User: Which surface of the target does this binder cover? The target is an HTH lysR-type domain-containing protein from the Bacteroidota/Chlorobiota group, and the binder is a 67-residue minibinder.

Target: MPSKKNYTLKVRIWIDEDQGPFLGVGRAALLQKIGETGSITNAAKALRMSYRNAWQLVEDMNRRSALPLVEKIHGGAKGSGAVLTKEGARLVKAFATVQEEIRAHARKKISKLFPGQIG

Starting binder: DEEREARALALSAARYALRFPEMRIRAVAVEVGEYALLAVLRGGRVVSVFSRRGASLSDEEFERLRQ

Backbone model:
């Protein structure tokens, strides 16, 4: 008798703002990495995207958000860096929380349909 | 069958996403088994569900489908 199927489950969301698509997994990951590294350059490197692309995404997000999500740190001995604003941090957390809530719902639904068959 | 169950799951996930209206969720992608499904949301309801076998939907594919 074959073993029970082991289903993997991934859930992703995309959110809009008034002008259209705004935040998905990719942009959320970029914001998260900027928060972790303090640098758009290092965040781009970690995500294997070009600096120009990362900067364009940041500029687009800041322009389309009511409050800036990323703020440049000017001057100092080490030159400029970047930080996630309070609003940027809030948005990343809200996005991740809601995405996980939806995933948890979907996983629970699989359990009811296929008891013991979720990985 | 597995595709039918995967589509039902994607619909269920998308309908659950409507409980967060403040998030303005436009689409929910579900990958389960060998299927990738994209449910598109508009006006407080699910308006379409697309499915395919294999790799997950890219951001480019999402842009095309939601137009």
């Amino acid at each position: 008798m074959p073993s029970k199927k082991n289903y993997t489950l991934k859930v992703r969301i995309w959110i809009d703002e008034d002008q259209g698509p705004f935040l998905g997994v990719g942009r959320a990951a970029l914001l998260q990495k900027i928060g972790e590294t303090g640098s758009i350059t290092n965040a781009a490197k970690a995500l294997r995207m070009s600096y120009r692309n990362a900067w364009q995404l940041v500029e687009d997000m800041n322009r389309r958000s009511a409050l800036p999500l990323v703020e440049k740190i000017h001057g100092g001995a080490k030159g400029s860096g970047a930080v996630l604003t309070k609003e940027g941090a809030r948005l990343v957390k809200a996005f991740a929380t809601v995405q996980e809530e939806i995933r948890a719902h979907a996983r629970k639904k699989i359990s009811k349909l296929f008891p013991g068959q979720i990985g | 069958d597995e595709e039918r169950e995967a589509r039902a799951l994607a619909l269920s996930a998308a309908r659950y996403a409507l409980r967060f209206p403040e998030m303005r969720i436009r689409a929910v992608a579900v990958e389960v088994g060998e299927y990738a499904l994209l449910a598109v949301l508009r006006g407080g309801r699910v308006v379409s569900v697309f499915s395919r076998r294999g790799a997950s939907l890219s951001d480019e594919e999402f842009e095309r489908l939601r137009q």

Expert: It covers the target's strand from L9 to I15 and the neighbouring helix face from A94 to L113. The binder's first strand pairs with that strand, its first helix lies against the target's helix, and its second helix sits near target W14 and P21. All structures and outcomes here come from a predictive model, so real binding may differ.

User: Each design makes swaps in the incumbent, the best binder so far. Is L9->A/Y16->F/M23->L predicted to strengthen or weaken binding?

Expert: Predicted to weaken it. In the binder's first helix, L9 packs against target A106, K109 and I110, while alanine reaches only I110. F16 keeps the tyrosine's partners, and loop residue 23 trades target A94 for I15. The lost leucine packing is a plausible cause, but the swaps aren't separated.

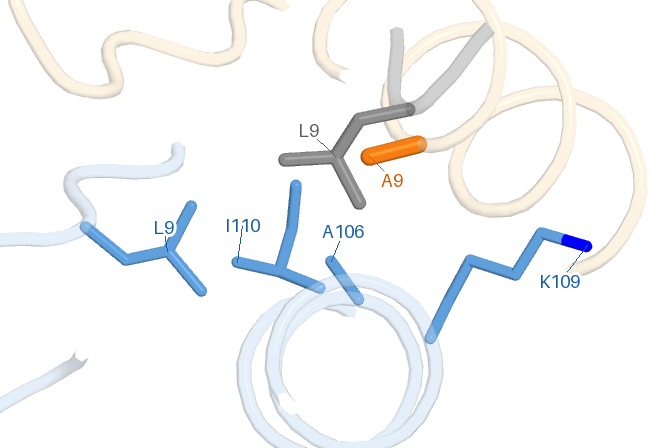
Binder L9->A beside target A106, K109 and I110, with the old side chain gray, the new one orange and target residues blue. Here and below, any dashes link polar atoms that lie close in one sampled model; only those that persist from model to model count as bonds in the text.

User: Can I order V28->Q without worrying about losing binding?

Expert: No, predicted binding drops sharply. V28, in the binder's first strand, only grazes target V11, R12, I13 and I102. Glutamine also makes little contact, and binder F62 and R66 lose their packing on target W14 and P21. A longer, polar side chain probably suits this largely hydrophobic spot poorly.

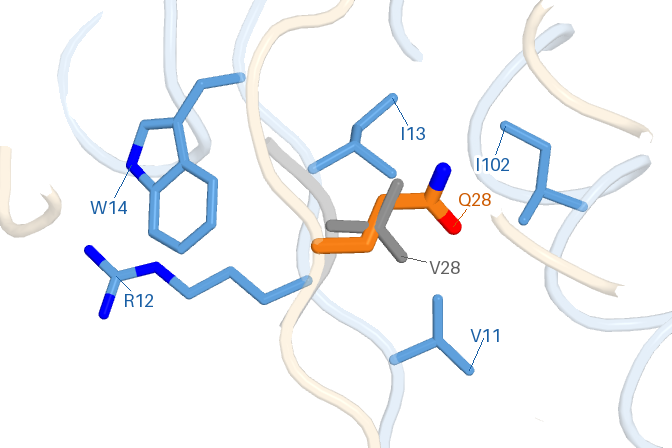
Binder V28->Q with target V11, R12, I13, W14 and I102.

User: How does E2->K/F20->L/E31->M affect the thermodynamic favourability of binding?

Expert: It is predicted to go down. Near the binder's N-terminus, residue 2 moves from target Y7 to F114. Loop residue 20 gives up target V98 and E101 for I102, while strand residue 31 keeps its backbone bond to target K10 and adds packing on R12. Losing the aromatic ring may matter, though any of the swaps could contribute.

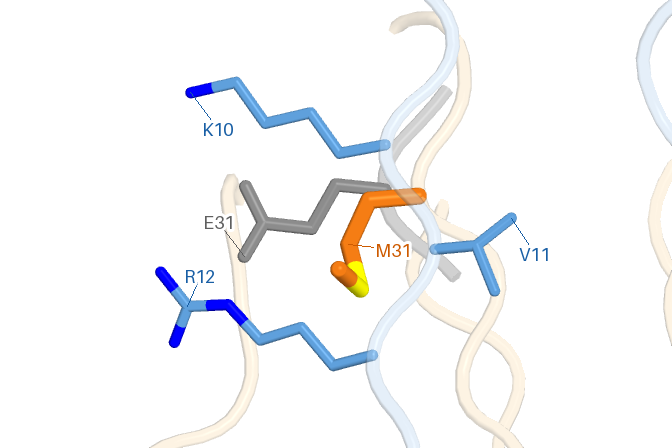
Binder E31->M with target K10, V11 and R12.

User: Relative to the incumbent, would S12->A be expected to raise or lower binding?

Expert: Neither; it would likely stay about the same. S12, in the binder's first helix, hydrogen-bonds to target H105, whereas alanine just brushes H105 and K109. That bond appears dispensable.

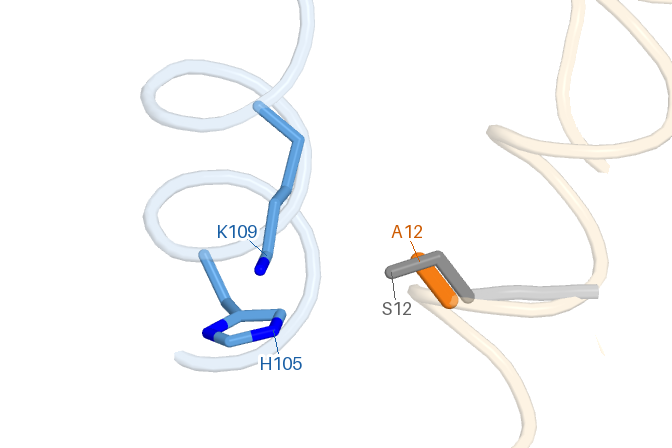
Binder S12->A with target H105 and K109.

User: If D59->E were made, would binding suffer?

Expert: No, it is predicted to hold steady. D59, in the binder's second helix, hydrogen-bonds to target W14, and the longer glutamate finds no lasting partner. This bond also seems to add little, and the starting binder remains the incumbent.

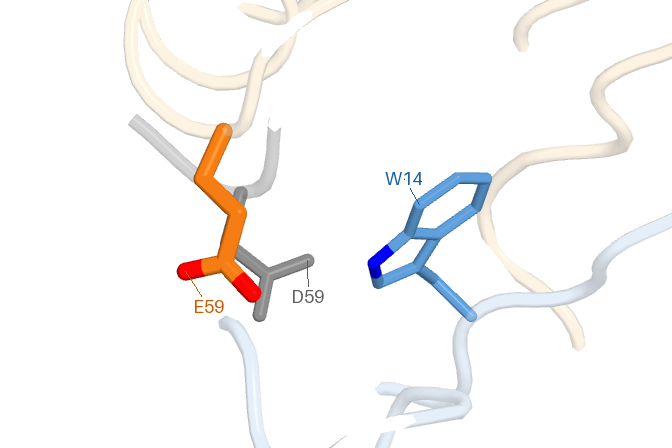
Binder D59->E with target W14.

User: Does the model have A29->D/E31->K/L57->M strengthening or weakening binding?

Expert: Weakening it. On the binder's first strand, D29 adds a salt bridge to target R12, while K31 loses packing on target K10. Both keep their backbone bonds, as does loop residue 57 with target R12. Placing lysine near the target's positive K10 and R12 may be costly, but the swaps aren't tested apart.

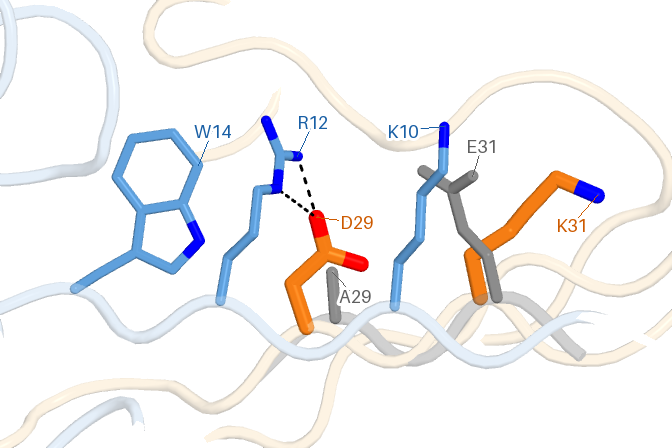
Binder A29->D/E31->K with target K10, R12 and W14.

User: Could I order F20->P/R24->F/V28->A and expect to keep binding?

Expert: No, predicted binding falls steeply, and the model cannot place the binder reliably. In the incumbent's loop, F20 packs on target V98 and E101, and R24 has a backbone bond to target D16 and a salt bridge to D18. The swaps remove that ring and that charge and shrink strand residue 28, so the cause can't be singled out.

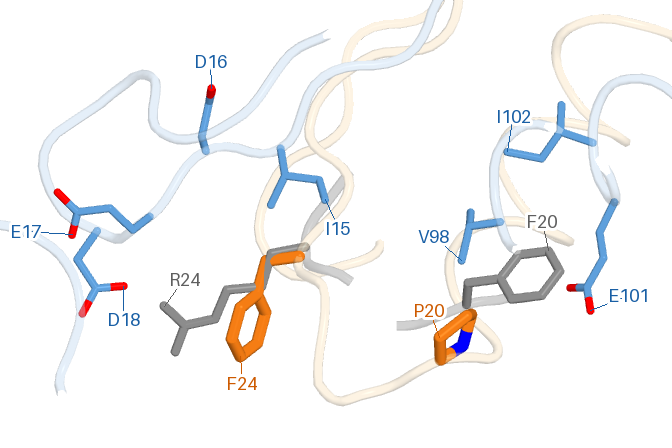
Binder F20->P/R24->F with target D16, D18, V98 and E101 among the residues drawn.

User: What happens to the favourability of binding with Y16->F/A29->H/R66->Y?

Expert: It is predicted to go up, making this design the incumbent. Binder F16 still packs on target E101, I102 and H105, and H29 keeps alanine's backbone bond to target R12 and packing on W14. Near the binder's C-terminus, residue 66 loses target P21, while E63 gains target V25 and G26. These contacts don't clearly explain the gain, and all three swaps carry forward together.

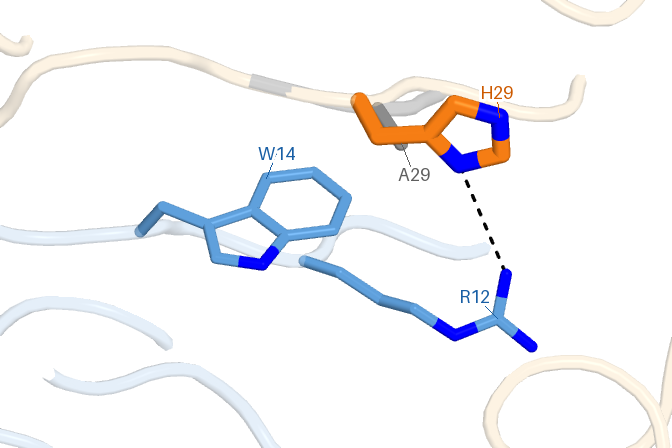
Binder A29->H with target R12 and W14.

User: Against this incumbent, should A13->Q raise or lower binding?

Expert: Lower it greatly, according to the model, which finds no dependable binding arrangement. A13, in the binder's first helix, lightly touches target I102, H105 and A106. There is probably too little room between the helices for glutamine.

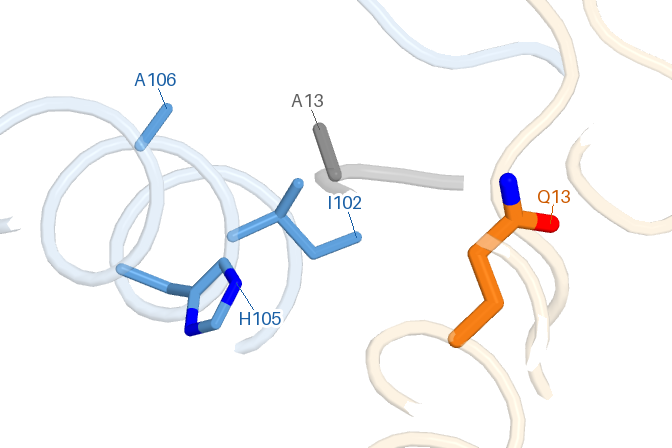
Binder A13->Q laid onto the earlier design's pose, with target I102, H105 and A106.

User: Would binding suffer with E2->D?

Expert: No, it should hold about level in the model. At the start of the binder's first helix, E2 only skims target Y7. Aspartate hydrogen-bonds to Y7 and packs on target F114, while binder H29 loses its packing on target W14. With no clear net gain, the incumbent stays.

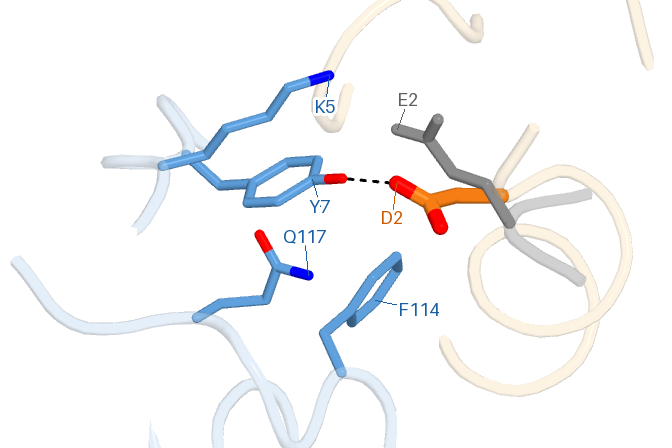
Binder E2->D with target K5, Y7, F114 and Q117.

User: Is F16->L predicted to strengthen or weaken binding?

Expert: Predicted to weaken it severely. In the binder's first helix, leucine keeps target I102 and H105 but loses E101. Binder A17 also loses target I102, and H29 loses target W14. A flat ring may seat against the target's helix better than a branched side chain does.

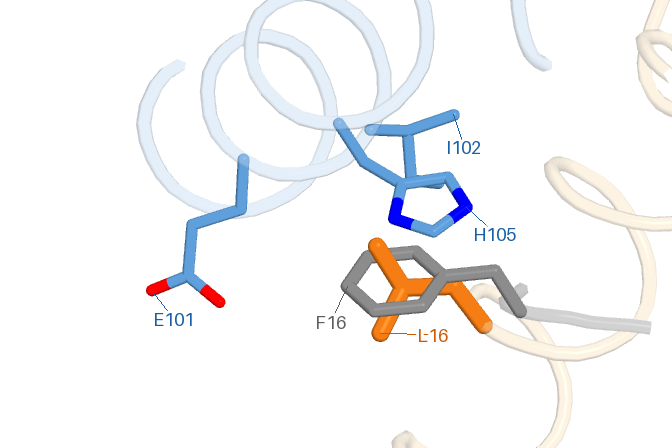
Binder F16->L with target E101, I102 and H105.

User: Can I order F62->D without risking binding?

Expert: Yes, predicted binding stays about the same. F62, in the binder's second helix, packs on target R12, W14 and V25. Aspartate retains only W14 but adds a hydrogen bond to it, and nearby contacts rearrange. This position seems tolerant, though the swap isn't carried forward.

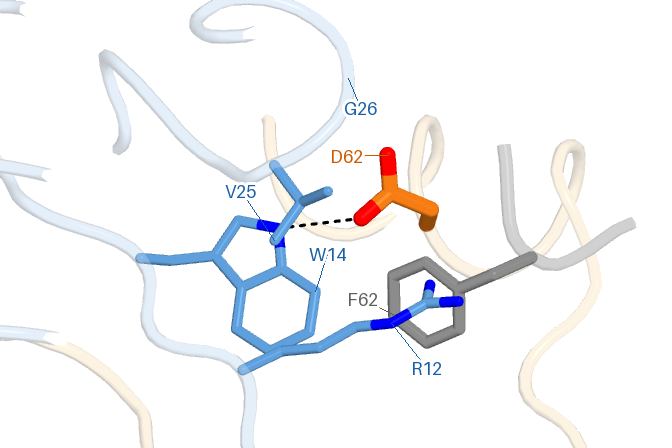
Binder F62->D, with the old binder laid onto the new pose, beside target R12, W14, V25 and G26.

User: How does A13->Y affect how favourable binding is?

Expert: Predicted favourability drops a long way, and the binder's placement becomes uncertain. Like glutamine, tyrosine is much larger than the binder's alanine facing target I102, H105 and A106. Together they suggest that the helices need a small residue here to sit close.

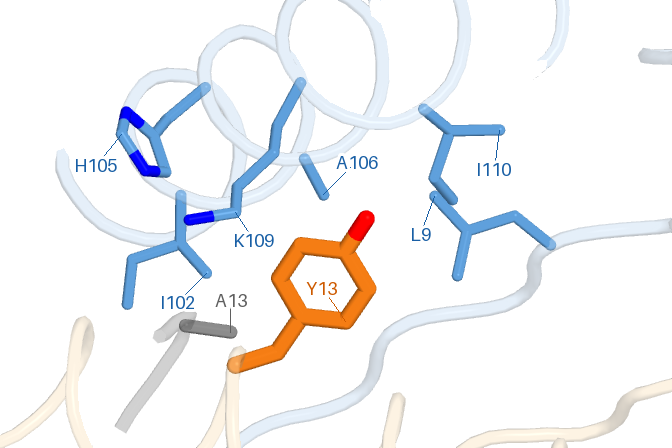
Binder A13->Y with target I102, H105 and A106 among the residues drawn.

User: Would you expect H29->M to raise or lower binding relative to the incumbent?

Expert: Raise it, most likely, and this design becomes the incumbent. Binder residue 29 keeps its backbone bond to target R12 and packing on W14. Binder V28 now packs on target I13, L57 packs on W14, and G33 gains a backbone bond to T8, though D59 loses a salt bridge to R12. Flexible, nonpolar methionine may fit the tryptophan better and let the strands settle together.

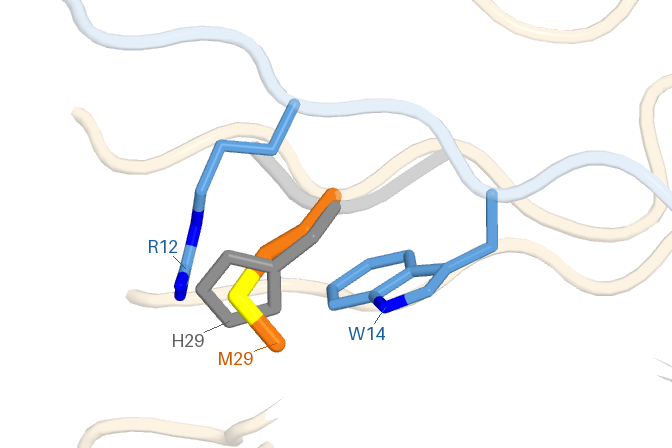
Binder H29->M with target R12 and W14.

User: If F16->A were made, would binding suffer?

Expert: Yes, it is predicted to. On the binder's first helix, alanine keeps only target H105 and loses E101 and I102, again suggesting that the ring matters. The drop is milder than with leucine, which the contacts don't explain, although the incumbents differ.

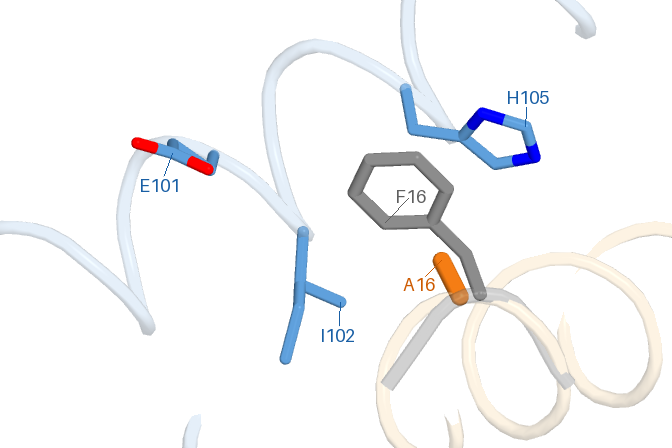
Binder F16->A with target E101, I102 and H105.

User: Does the prediction for L9->M/I25->M/L38->M show stronger or weaker binding?

Expert: Much weaker predicted binding. Binder helix residue 9 loses target L113. In the binder's strands, M25 reaches beyond target I13 to I15, V98 and I102, and M38 stays on W14. Meanwhile, binder G33 loses its bond to target T8, and L57 its packing on W14. The methionines may disturb the fit despite residue 25's wider reach, but none can be blamed individually.

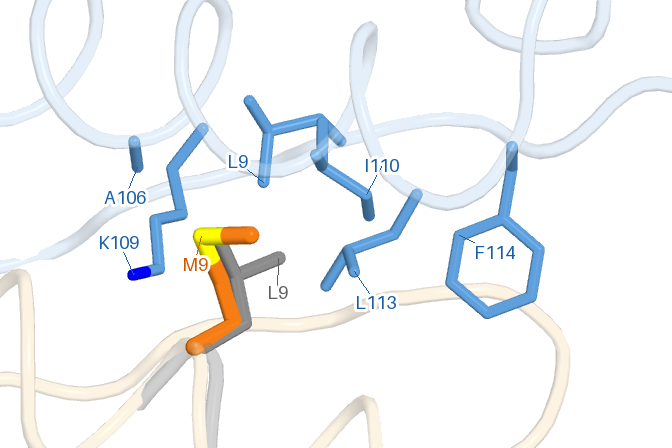
Binder L9->M with target A106, K109, I110 and L113 among the residues drawn.

User: Can I order V28->S without worrying about binding?

Expert: No, predicted binding drops. The binder's strand valine packs on target I13, whereas serine makes only glancing contact with R12, I13 and W14. As with glutamine, a polar side chain seems a poor substitute here.

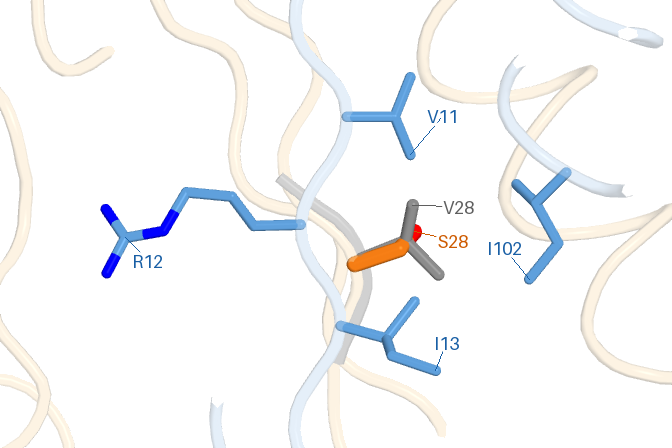
Binder V28->S with target V11, R12, I13 and I102.

User: Which design comes out best overall, and what does this target want?

Expert: The best predicted binder carries Y16->F/A29->M/R66->Y relative to the start, and its modelled interface is confident.

Final binder: DEEREARALALSAARFALRFPEMRIRAVMVEVGEYALLAVLRGGRVVSVFSRRGASLSDEEFERLYQ

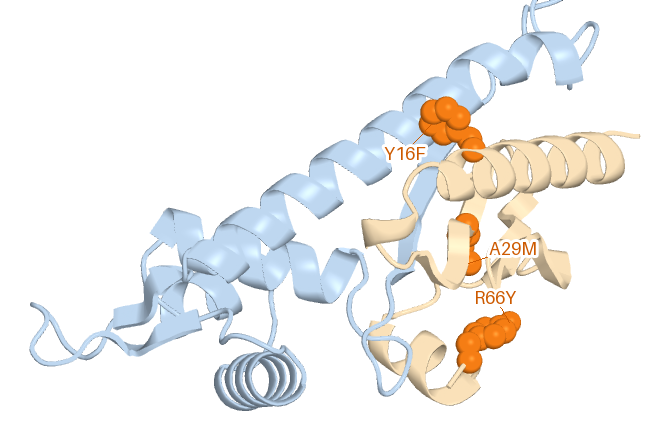
The final complex, with the target pale blue, the binder pale orange and the side chains that differ from the start as orange spheres.

The predictions favor a binder strand that pairs with the target's backbone from T8 to D16. Along it, they favor valine at binder position 28 against target I13, and methionine over histidine at 29 against target W14. On the binder's first helix, they favor a small residue at 13 and an aromatic ring at 16, facing target I102 and H105.

Binder L9, F20, R24, I25 and E31 also look worth keeping, the hydrophobic ones for packing and the charged ones for salt bridges to target D18 and R12. That evidence is weaker because they only change alongside other swaps. Binder positions 2, 12, 59 and 62 each tolerate the one swap tested alone.

The predictions argue against bulk at binder position 13, polar side chains at 28 and losing the ring at 16. An added hydrogen bond or salt bridge is no guarantee of better predicted binding.